The target was the DUF4189 domain-containing protein from Simonsiella muelleri.

Target sequence: MKHLDKMTKFCFAGYLLTLSTFTLACNPGQGSGQCGYYDNSGYHNAPIGSYSGNNYKQPTRVIKLPSRYGAVAWSEGGGSGMSHNRLSEKEAAEAAMQYCKNAGGLKCVIAAEVRNSCIAISTGQAKNGSGPYGNVATGQPEDTAIQNAINKCKASGFSDCKILDVSCSIPTLP

Starting minibinder sequence: MEEKEYTVYRYSKSGNLLSSKIANISVSEIKKLDEEFKEDDPDAYAIYVLEGGDEIIYVQPAQ

Here is the predicted structure of the unmutated complex.
Amino acid sequence: MKHLDKMTKFCFAGYLLTLSTFTLACNPGQGSGQCGYYDNSGYHNAPIGSYSGNNYKQPTRVIKLPSRYGAVAWSEGGGSGMSHNRLSEKEAAEAAMQYCKNAGGLKCVIAAEVRNSCIAISTGQAKNGSGPYGNVATGQPEDTAIQNAINKCKASGFSDCKILDVSCSIPTLP
Amino acid sequence: MEEKEYTVYRYSKSGNLLSSKIANISVSEIKKLDEEFKEDDPDAYAIYVLEGGDEIIYVQPAQ
């Protein structure tokens, strides 16, 4: 459980906090406010900490980043497509559908969509020898999505379950 | 104060994933953790993603 994982704030974290008494300059690419921070109440535009009008320094702040989206489309009988790191759910879905069609899918449908997470596709064989059949699952981080996809494949009664593809849609700094 | 499940993604300056780990922490604890990360490697950065993806946090560095 997780108070021990809270040991990531170990005495060192408290020690480091006491050393961090400065304010910070704005970080480019932060929200619409240019300079801002996130606290328990949400995102806030940075206060005008340069009341003296120069070398403005902001305290350590939490910045909310814009979401990233991914999707999987597939077609019964073959063909699949996976998109990631798109700026909207619609764009991710459209890209995945196009990839599925380009891979030869005749009746592509959206099988999964994610925001700020990972998708994995697994395949397995049915007992009657038909297949392979696809399974899709999500999770954070990548390995969680992979394990979830394998588990879903096994829970569906398929054998020879393996990962076909995986991607993550997580924001990064520009 | 309120602890939530975040996945912590650490990236190189160029955006290559270095590590990921699930942690149950509050936002105030995220600030402390991020200071430790920056002390360890000032060129890397971390992104904290809430379970379910509704919230993505980046801690602006102290200057």
């Amino acid at each position: 459980m997780k108070h021990l994982d809270k040991m990531t704030k170990f005495c060192f974290a408290g020690y480091l906090l006491t050393l961090s008494t400065f304010t910070l300059a704005c970080n480019p690419g932060q929200g619409s406010g240019q300079c801002g921070y996130y606290d328990n109440s949400g995102y806030h535009n940075a206060p005008i900490g340069s009341y003296s009008g120069n070398n403005y320094k902001q305290p350590t702040r939490v910045i909310k980043l814009p979401s990233r989206y991914g999707a999987v489309a597939w077609s019964e009988g073959g063909g699949s497509g996976m998109s990631h790191n798109r700026l909207s759910e619609k764009e991710a879905a459209e890209a995945a559908m196009q990839y599925c069609k380009n891979a030869g899918g005749l009746k592509c449908v959206i099988a999964a969509e994610v925001r700020n997470s990972c998708i994995a596709i697994s395949t397995g064989q049915a007992k009657n020898g038909s297949g392979p059949y696809g399974n899709v699952a999500t999770g954070q981080p990548e390995d969680t999505a992979i394990q979830n996809a394998i588990n879903k494949c096994k829970a569906s009664g398929f054998s020879d379950c393996k990962i076909l593809d995986v991607s993550c849609s997580i924001p990064t700094l520009p | 104060m309120e602890e939530k499940e975040y996945t912590v993604y650490r990236y190189s300056k160029s955006g290559n994933l270095l590590s990921s780990k699930i942690a149950n922490i509050s936002v105030s604890e995220i600030k402390k953790l991020d200071e430790e990360f920056k002390e360890d490697d000032p060129d890397a950065y971390a992104i904290y993603v809430l379970e379910g993806g509704d919230e993505i946090i980046y801690v602006q560095p102290a200057q």

All structures and binding outcomes described here were computed, and none was measured.

## Variant 1

Glu55Pro, in a binder loop, was predicted to be very harmful relative to the starting design, the initial reference. The glutamate had hydrogen-bonded to and rested against target Tyr38, whereas the variant had no reliable placement on the target. Proline restricts backbone geometry and lacks an amide hydrogen, which may have distorted the loop.

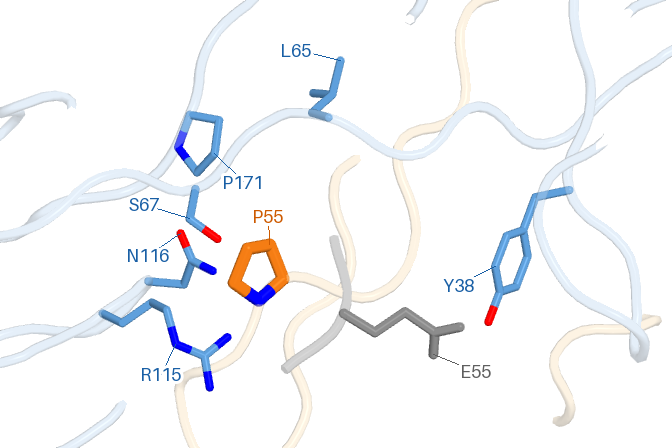
Glu55Pro near target Tyr38 and Arg115, with the old side chain gray, the new one orange and target residues blue. The close-ups each come from a single predicted structure, whose polar contacts are dashed; the text counts only contacts that most of the models share.

## Variant 2

Glu29Met + Glu35Trp + Val49Ile gave a poorer predicted binder. The two helix glutamates had made no lasting target contact, while Val49, in the third strand, had lain against target Gln140 and Ile170. Isoleucine may have crowded that site, but the swaps were not separated and no dependable complex emerged.

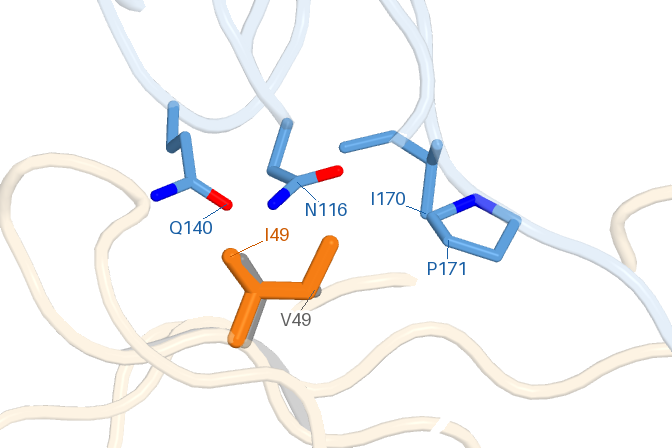
Val49Ile near target Gln140 and Ile170.

## Variant 3

Glu55Thr was predicted to be harmless, with no clear gain, and the reference stayed. The binder shifted, and threonine held no persistent target contact. The glutamate's bond to target Tyr38 thus seemed dispensable, suggesting that proline's cost had come from the backbone.

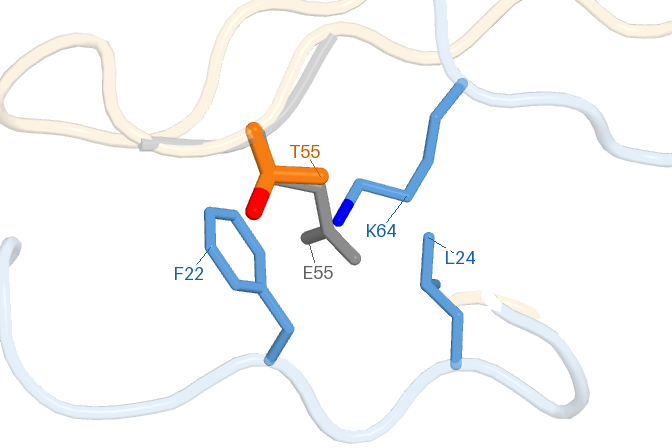
Glu55Thr with target Phe22, Leu24 and Lys64.

## Variant 4

Glu36Asn + Asp54Lys + Glu55Ser produced a much poorer predicted binder, with no credible docking arrangement. Helix residue Glu36 had not engaged the target consistently, but loop residue Asp54 had formed a salt bridge with target Arg115. Lysine there would put like charges together, a plausible cause that this combination could not isolate.

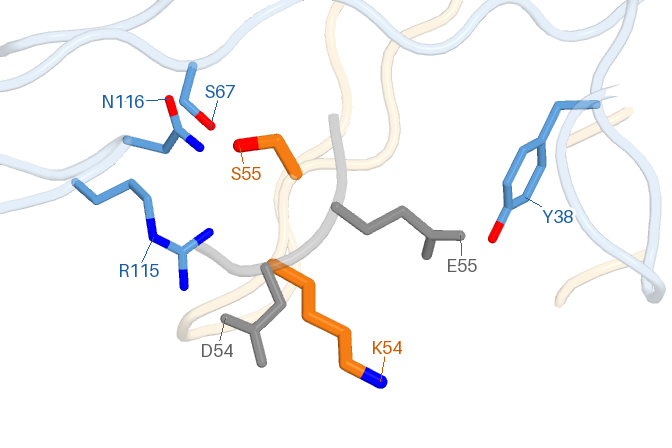
Asp54Lys and Glu55Ser near target Tyr38 and Arg115.

## Variant 5

Thr7His + Tyr11Phe + Ile47Met was predicted to be strongly harmful. All three strand positions had touched the target: Thr7 at Gln140 and Pro141, Tyr11 at Thr172, and Ile47 at Leu65. Reshaping them together may have spoiled the sheet's fit, although without a trustworthy complex no single swap could be blamed.

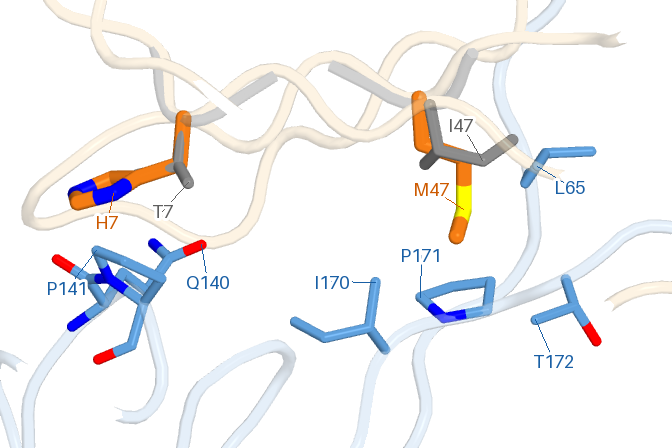
Ile47Met and Thr7His near target Leu65, Gln140 and Pro141.

## Variant 6

With Ile56Asp, the design became a far poorer predicted binder. This loop isoleucine had nestled among target Leu65, Asn116 and Pro171 while its backbone hydrogen-bonded to that of Leu65. The variant found no convincing position, probably because a charged carboxylate is costly to bury in such a largely nonpolar site.

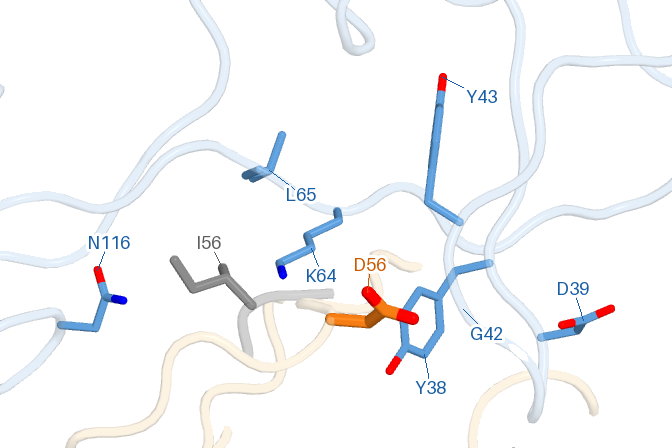
Ile56Asp near target Lys64, Leu65 and Asn116.

## Variant 7

Lys32Ser + Glu35Pro + Leu50Lys was predicted to be harmful, and its placement was uncertain. Neither helix residue had held a target contact, and loop residue Leu50 had only grazed target Gln140. The contacts therefore explained little, though proline may have disrupted the binder's helix.

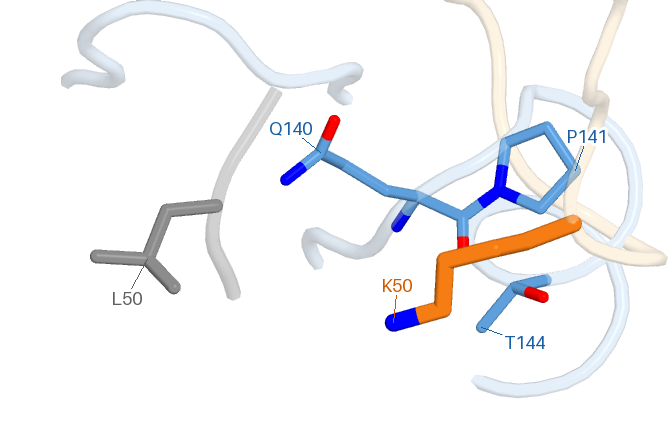
Leu50Lys near target Gln140, Pro141 and Thr144.

## Variant 8

A much poorer predicted binder resulted from Leu33Trp + Gly52Lys + Tyr58Ile. Tyr58, in the fourth strand, had paired its backbone with target Ile63 and packed against target Ile63, Leu65 and Leu173. Helix residue Leu33 had lacked stable target contacts, and loop residue Gly52 had brushed target Arg115 and Gln140. No reliable complex formed, perhaps through loss of the broad aromatic ring or of glycine's flexibility.

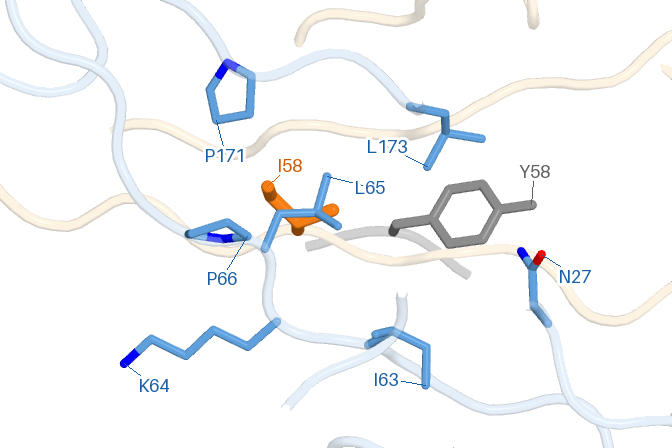
Tyr58Ile near target Ile63, Leu65 and Leu173.

## Variant 9

Ala62Leu, in the binder's terminal loop, was predicted to be helpful and became the reference. Alanine had scarcely reached target Thr60, whereas leucine lay along target Pro59, Thr60 and Arg61 and made a backbone hydrogen bond with Pro59. Binder Lys31 and Val59 also gained contacts with target Thr60, and binder Gln60 a hydrogen bond to target Arg61. The larger side chain apparently helped secure this end of the interface.

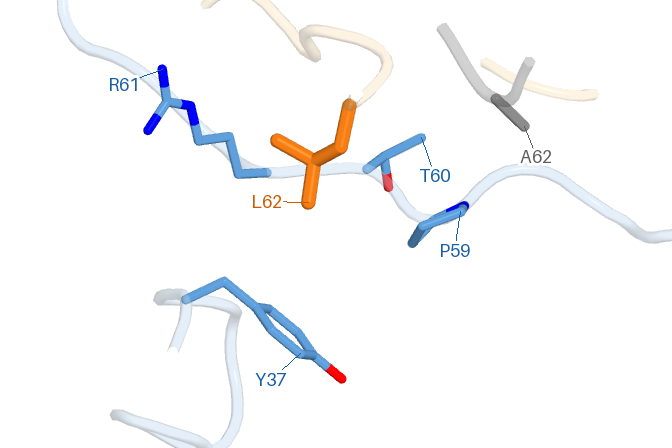
Ala62Leu beside target Pro59, Thr60 and Arg61.

## Variant 10

Gln60Glu, in the same loop, made a poorer predicted binder. Glutamate kept the backbone bond to target Arg61 and the packing against target Arg61 and Ile63, and replaced the side-chain hydrogen bond to Arg61 with a salt bridge. Binder Glu55 reached target Lys64, but binder Lys31 lost its hold on target Thr60, which may have outweighed the new charge pair.

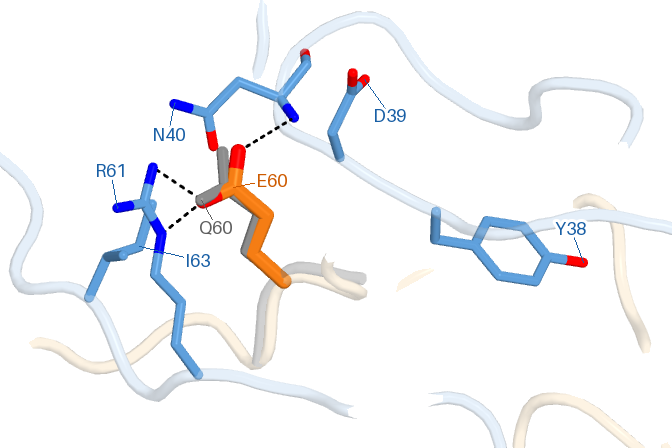
Gln60Glu beside target Arg61 and Ile63.

## Variant 11

Ile47Val + Ile56Pro + Gln60Glu was predicted to be helpful, and all three swaps entered the reference. Valine still touched target Leu65. Proline kept the backbone bond to Leu65 and the packing on target Asn116 and Pro171, but now leaned on target Lys64 instead of Leu65. Glu60 lacked glutamine's side-chain bond to target Arg61, and binder Leu62 lost its bond to target Pro59. These contacts did not explain the gain. Proline may have stiffened the loop while keeping the site uncharged, but no swap could be credited individually.

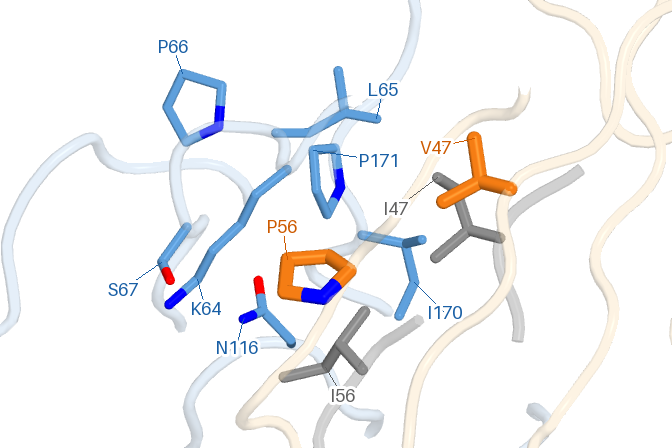
Ile56Pro and Ile47Val near target Lys64, Leu65, Asn116 and Pro171.

## Variant 12

Tyr11Phe, this time alone, was predicted to be harmful. The first-strand ring still touched target Thr172 and added target Ile170. As the binder moved, its Tyr9 and Val47 reached target Cys118 and Pro171, respectively, while its Lys31 left target Val62. The hydroxyl had made no identified bond to the target, so the reason for its apparent value remained unclear.

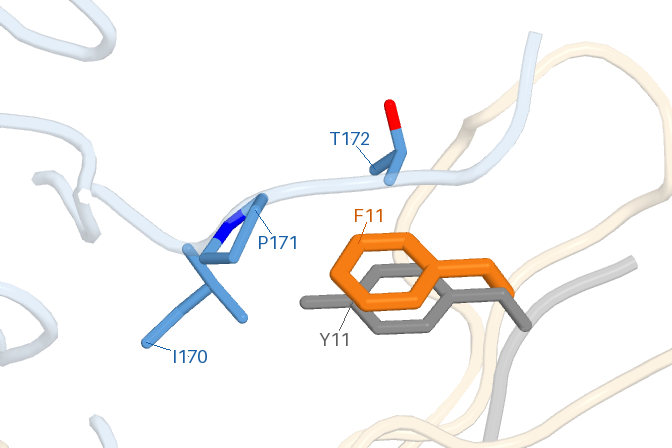
Tyr11Phe beside target Ile170, Pro171 and Thr172.

## Variant 13

Leu50Phe + Glu55Arg + Leu62Pro, all in loops, yielded a far poorer predicted binder that could not be placed with confidence. In the reference, the backbone of Leu50 had bonded to target Gln140, Glu55 had no regular partner, and Leu62 had rested on target Lys57 and Thr60. Proline may have undone that terminal packing, or arginine may have been repelled by nearby positive charges on the target.

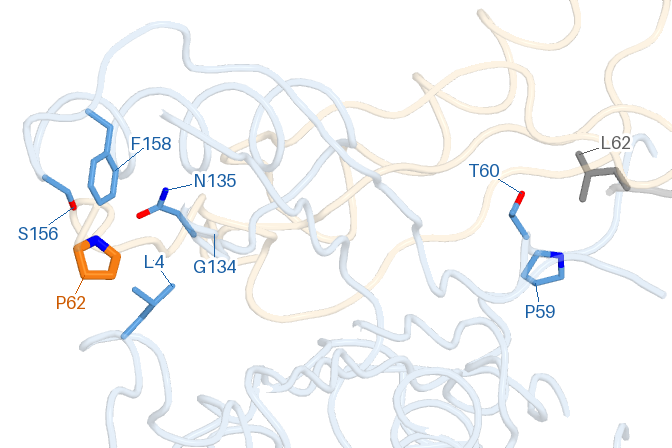
Leu62Pro near target Pro59 and Thr60.

## Variant 14

Glu35Ala + Asp54Thr + Ile57Gln was predicted to be harmful. Helix residue Glu35 had by then acquired a salt bridge with target Lys57, which alanine removed, and threonine gave up Asp54's bridge to target Arg115. In the fourth strand, glutamine kept contact with target Val62 but not Ile63. Gains elsewhere, including the restored bond between binder Leu62 and target Pro59, apparently did not compensate.

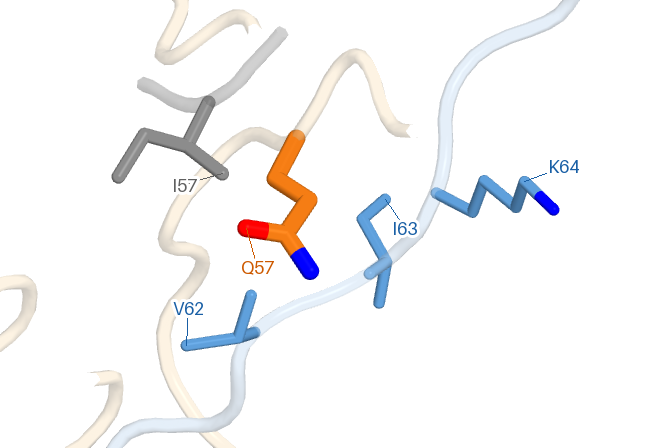
Ile57Gln beside target Val62, Ile63 and Lys64.

## Variant 15

Val49Ser gave a better predicted binder, which became the reference. Serine replaced valine's packing against target Gln140 and Ile170 with a hydrogen bond to Gln140. The binder shifted, its Glu51 bonding to target Ser117 and Gln140 and its Glu55 meeting target Lys64. Binder Ser20, Leu50 and Gly53 lost contacts with target Pro141, Gln140 and Asn116, respectively. A small hydroxyl seemed to suit the glutamine's polar amide better than a hydrocarbon did.

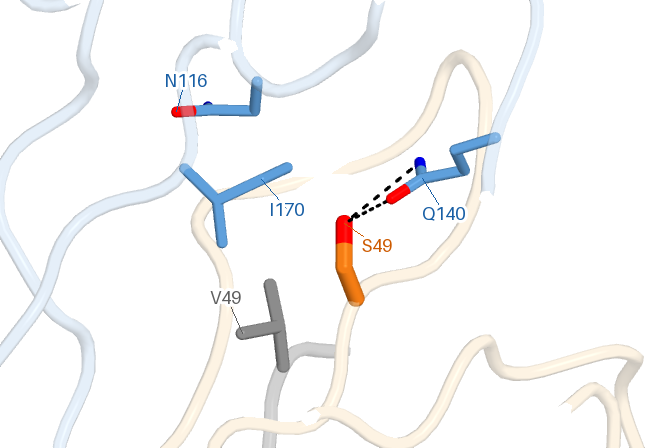
Val49Ser near target Asn116, Gln140 and Ile170.

## Variant 16

The third-strand swap Tyr45Leu was predicted to be harmful. Tyrosine had packed against target Thr172 and Leu173 and hydrogen-bonded to the Leu173 backbone, whereas leucine kept only the Leu173 packing. The binder repositioned, and although its Gly53 and Asp54 bonded to target Asn116, its Glu51 lost the bonds to target Ser117 and Gln140. The ring's reach and its hydroxyl probably both contributed.

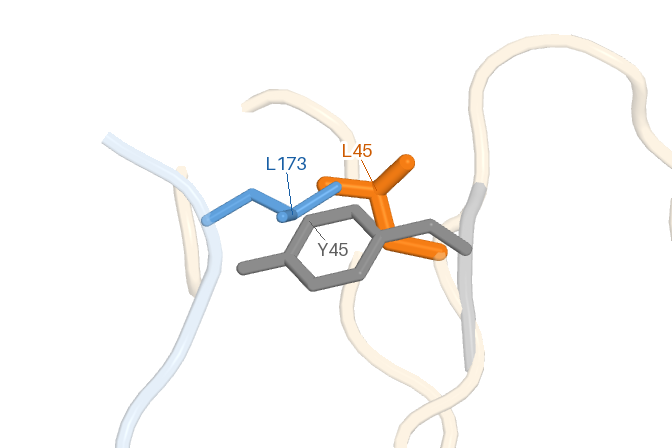
Tyr45Leu beside target Leu173.

## Variant 17

Tyr45Phe + Asp54Asn + Ile57Thr left a much poorer predicted binder with no well-defined placement. Phenylalanine lacked the hydroxyl that had bonded to target Leu173, asparagine removed a charge lying near target Lys64 and Arg115, and threonine offered less nonpolar surface to target Val62 and Lys64. Any of these losses could have mattered.

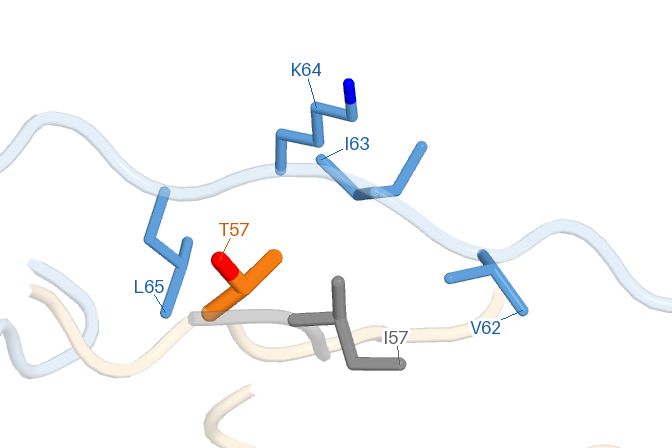
Ile57Thr near target Val62 and Lys64.

## Variant 18

Leu50Val was predicted to be harmless but brought no clear benefit, so it was not retained. The binder shifted, yet both side chains only skimmed target Gln140, consistent with a peripheral role for this loop residue.

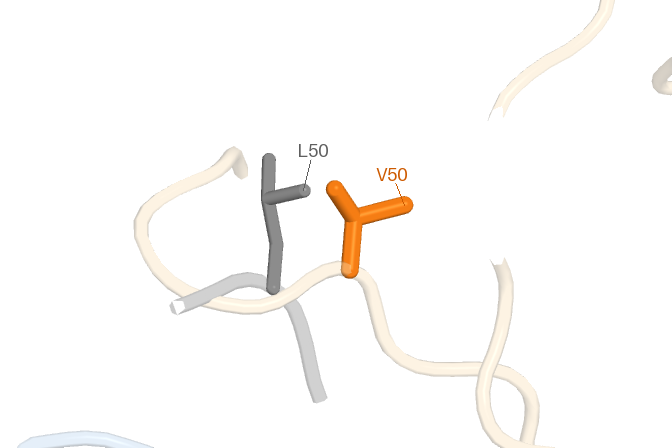
Close-up of Leu50Val, with no target residue near enough to be drawn.

## What the predictions favored

The best design was variant 15, which carried Ile47Val + Val49Ser + Ile56Pro + Gln60Glu + Ala62Leu. It was a far better predicted binder than the starting design, with a confidently modelled interface.

Final sequence: MEEKEYTVYRYSKSGNLLSSKIANISVSEIKKLDEEFKEDDPDAYAVYSLEGGDEPIYVEPLQ

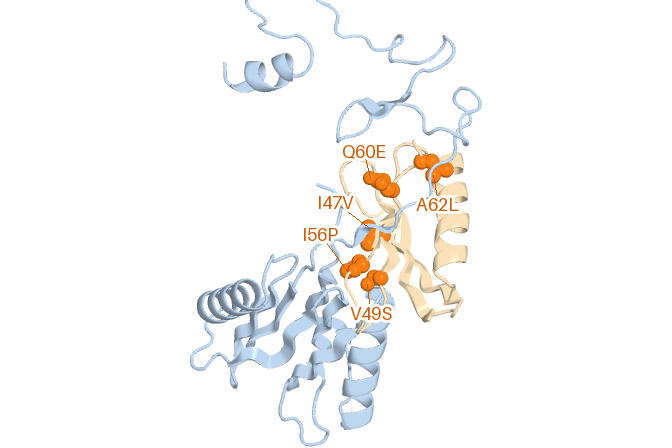
The final complex, with the target pale blue, the binder pale orange and side chains differing from the start as orange spheres.

The predictions favored a binder whose residues 56, 58 and 60 paired through their backbones with target Leu65, Ile63 and Arg61. Along this edge, the best design had nonpolar side chains at binder positions 47, 56 and 57, tyrosine at 58 and leucine at 62. Binder Tyr11 and Tyr45 covered target Thr172 and Leu173, and each outperformed its single replacement. Around target Gln140, the preferred arrangement was a small hydroxyl at binder position 49, accompanied by hydrogen bonds from binder Tyr9 and Glu51, with binder Thr7 and Ile22 against target Pro141.

Binder position 50 tolerated valine and position 55 threonine, while glutamate at 60 was favored only in combination. The clearest swaps to avoid were proline at 55, aspartate at 56 and loss of either tyrosine at 11 or 45. Removing the negative charge at 54 or placing a polar residue at 57 also appeared unfavorable, although those swaps were only tested alongside others.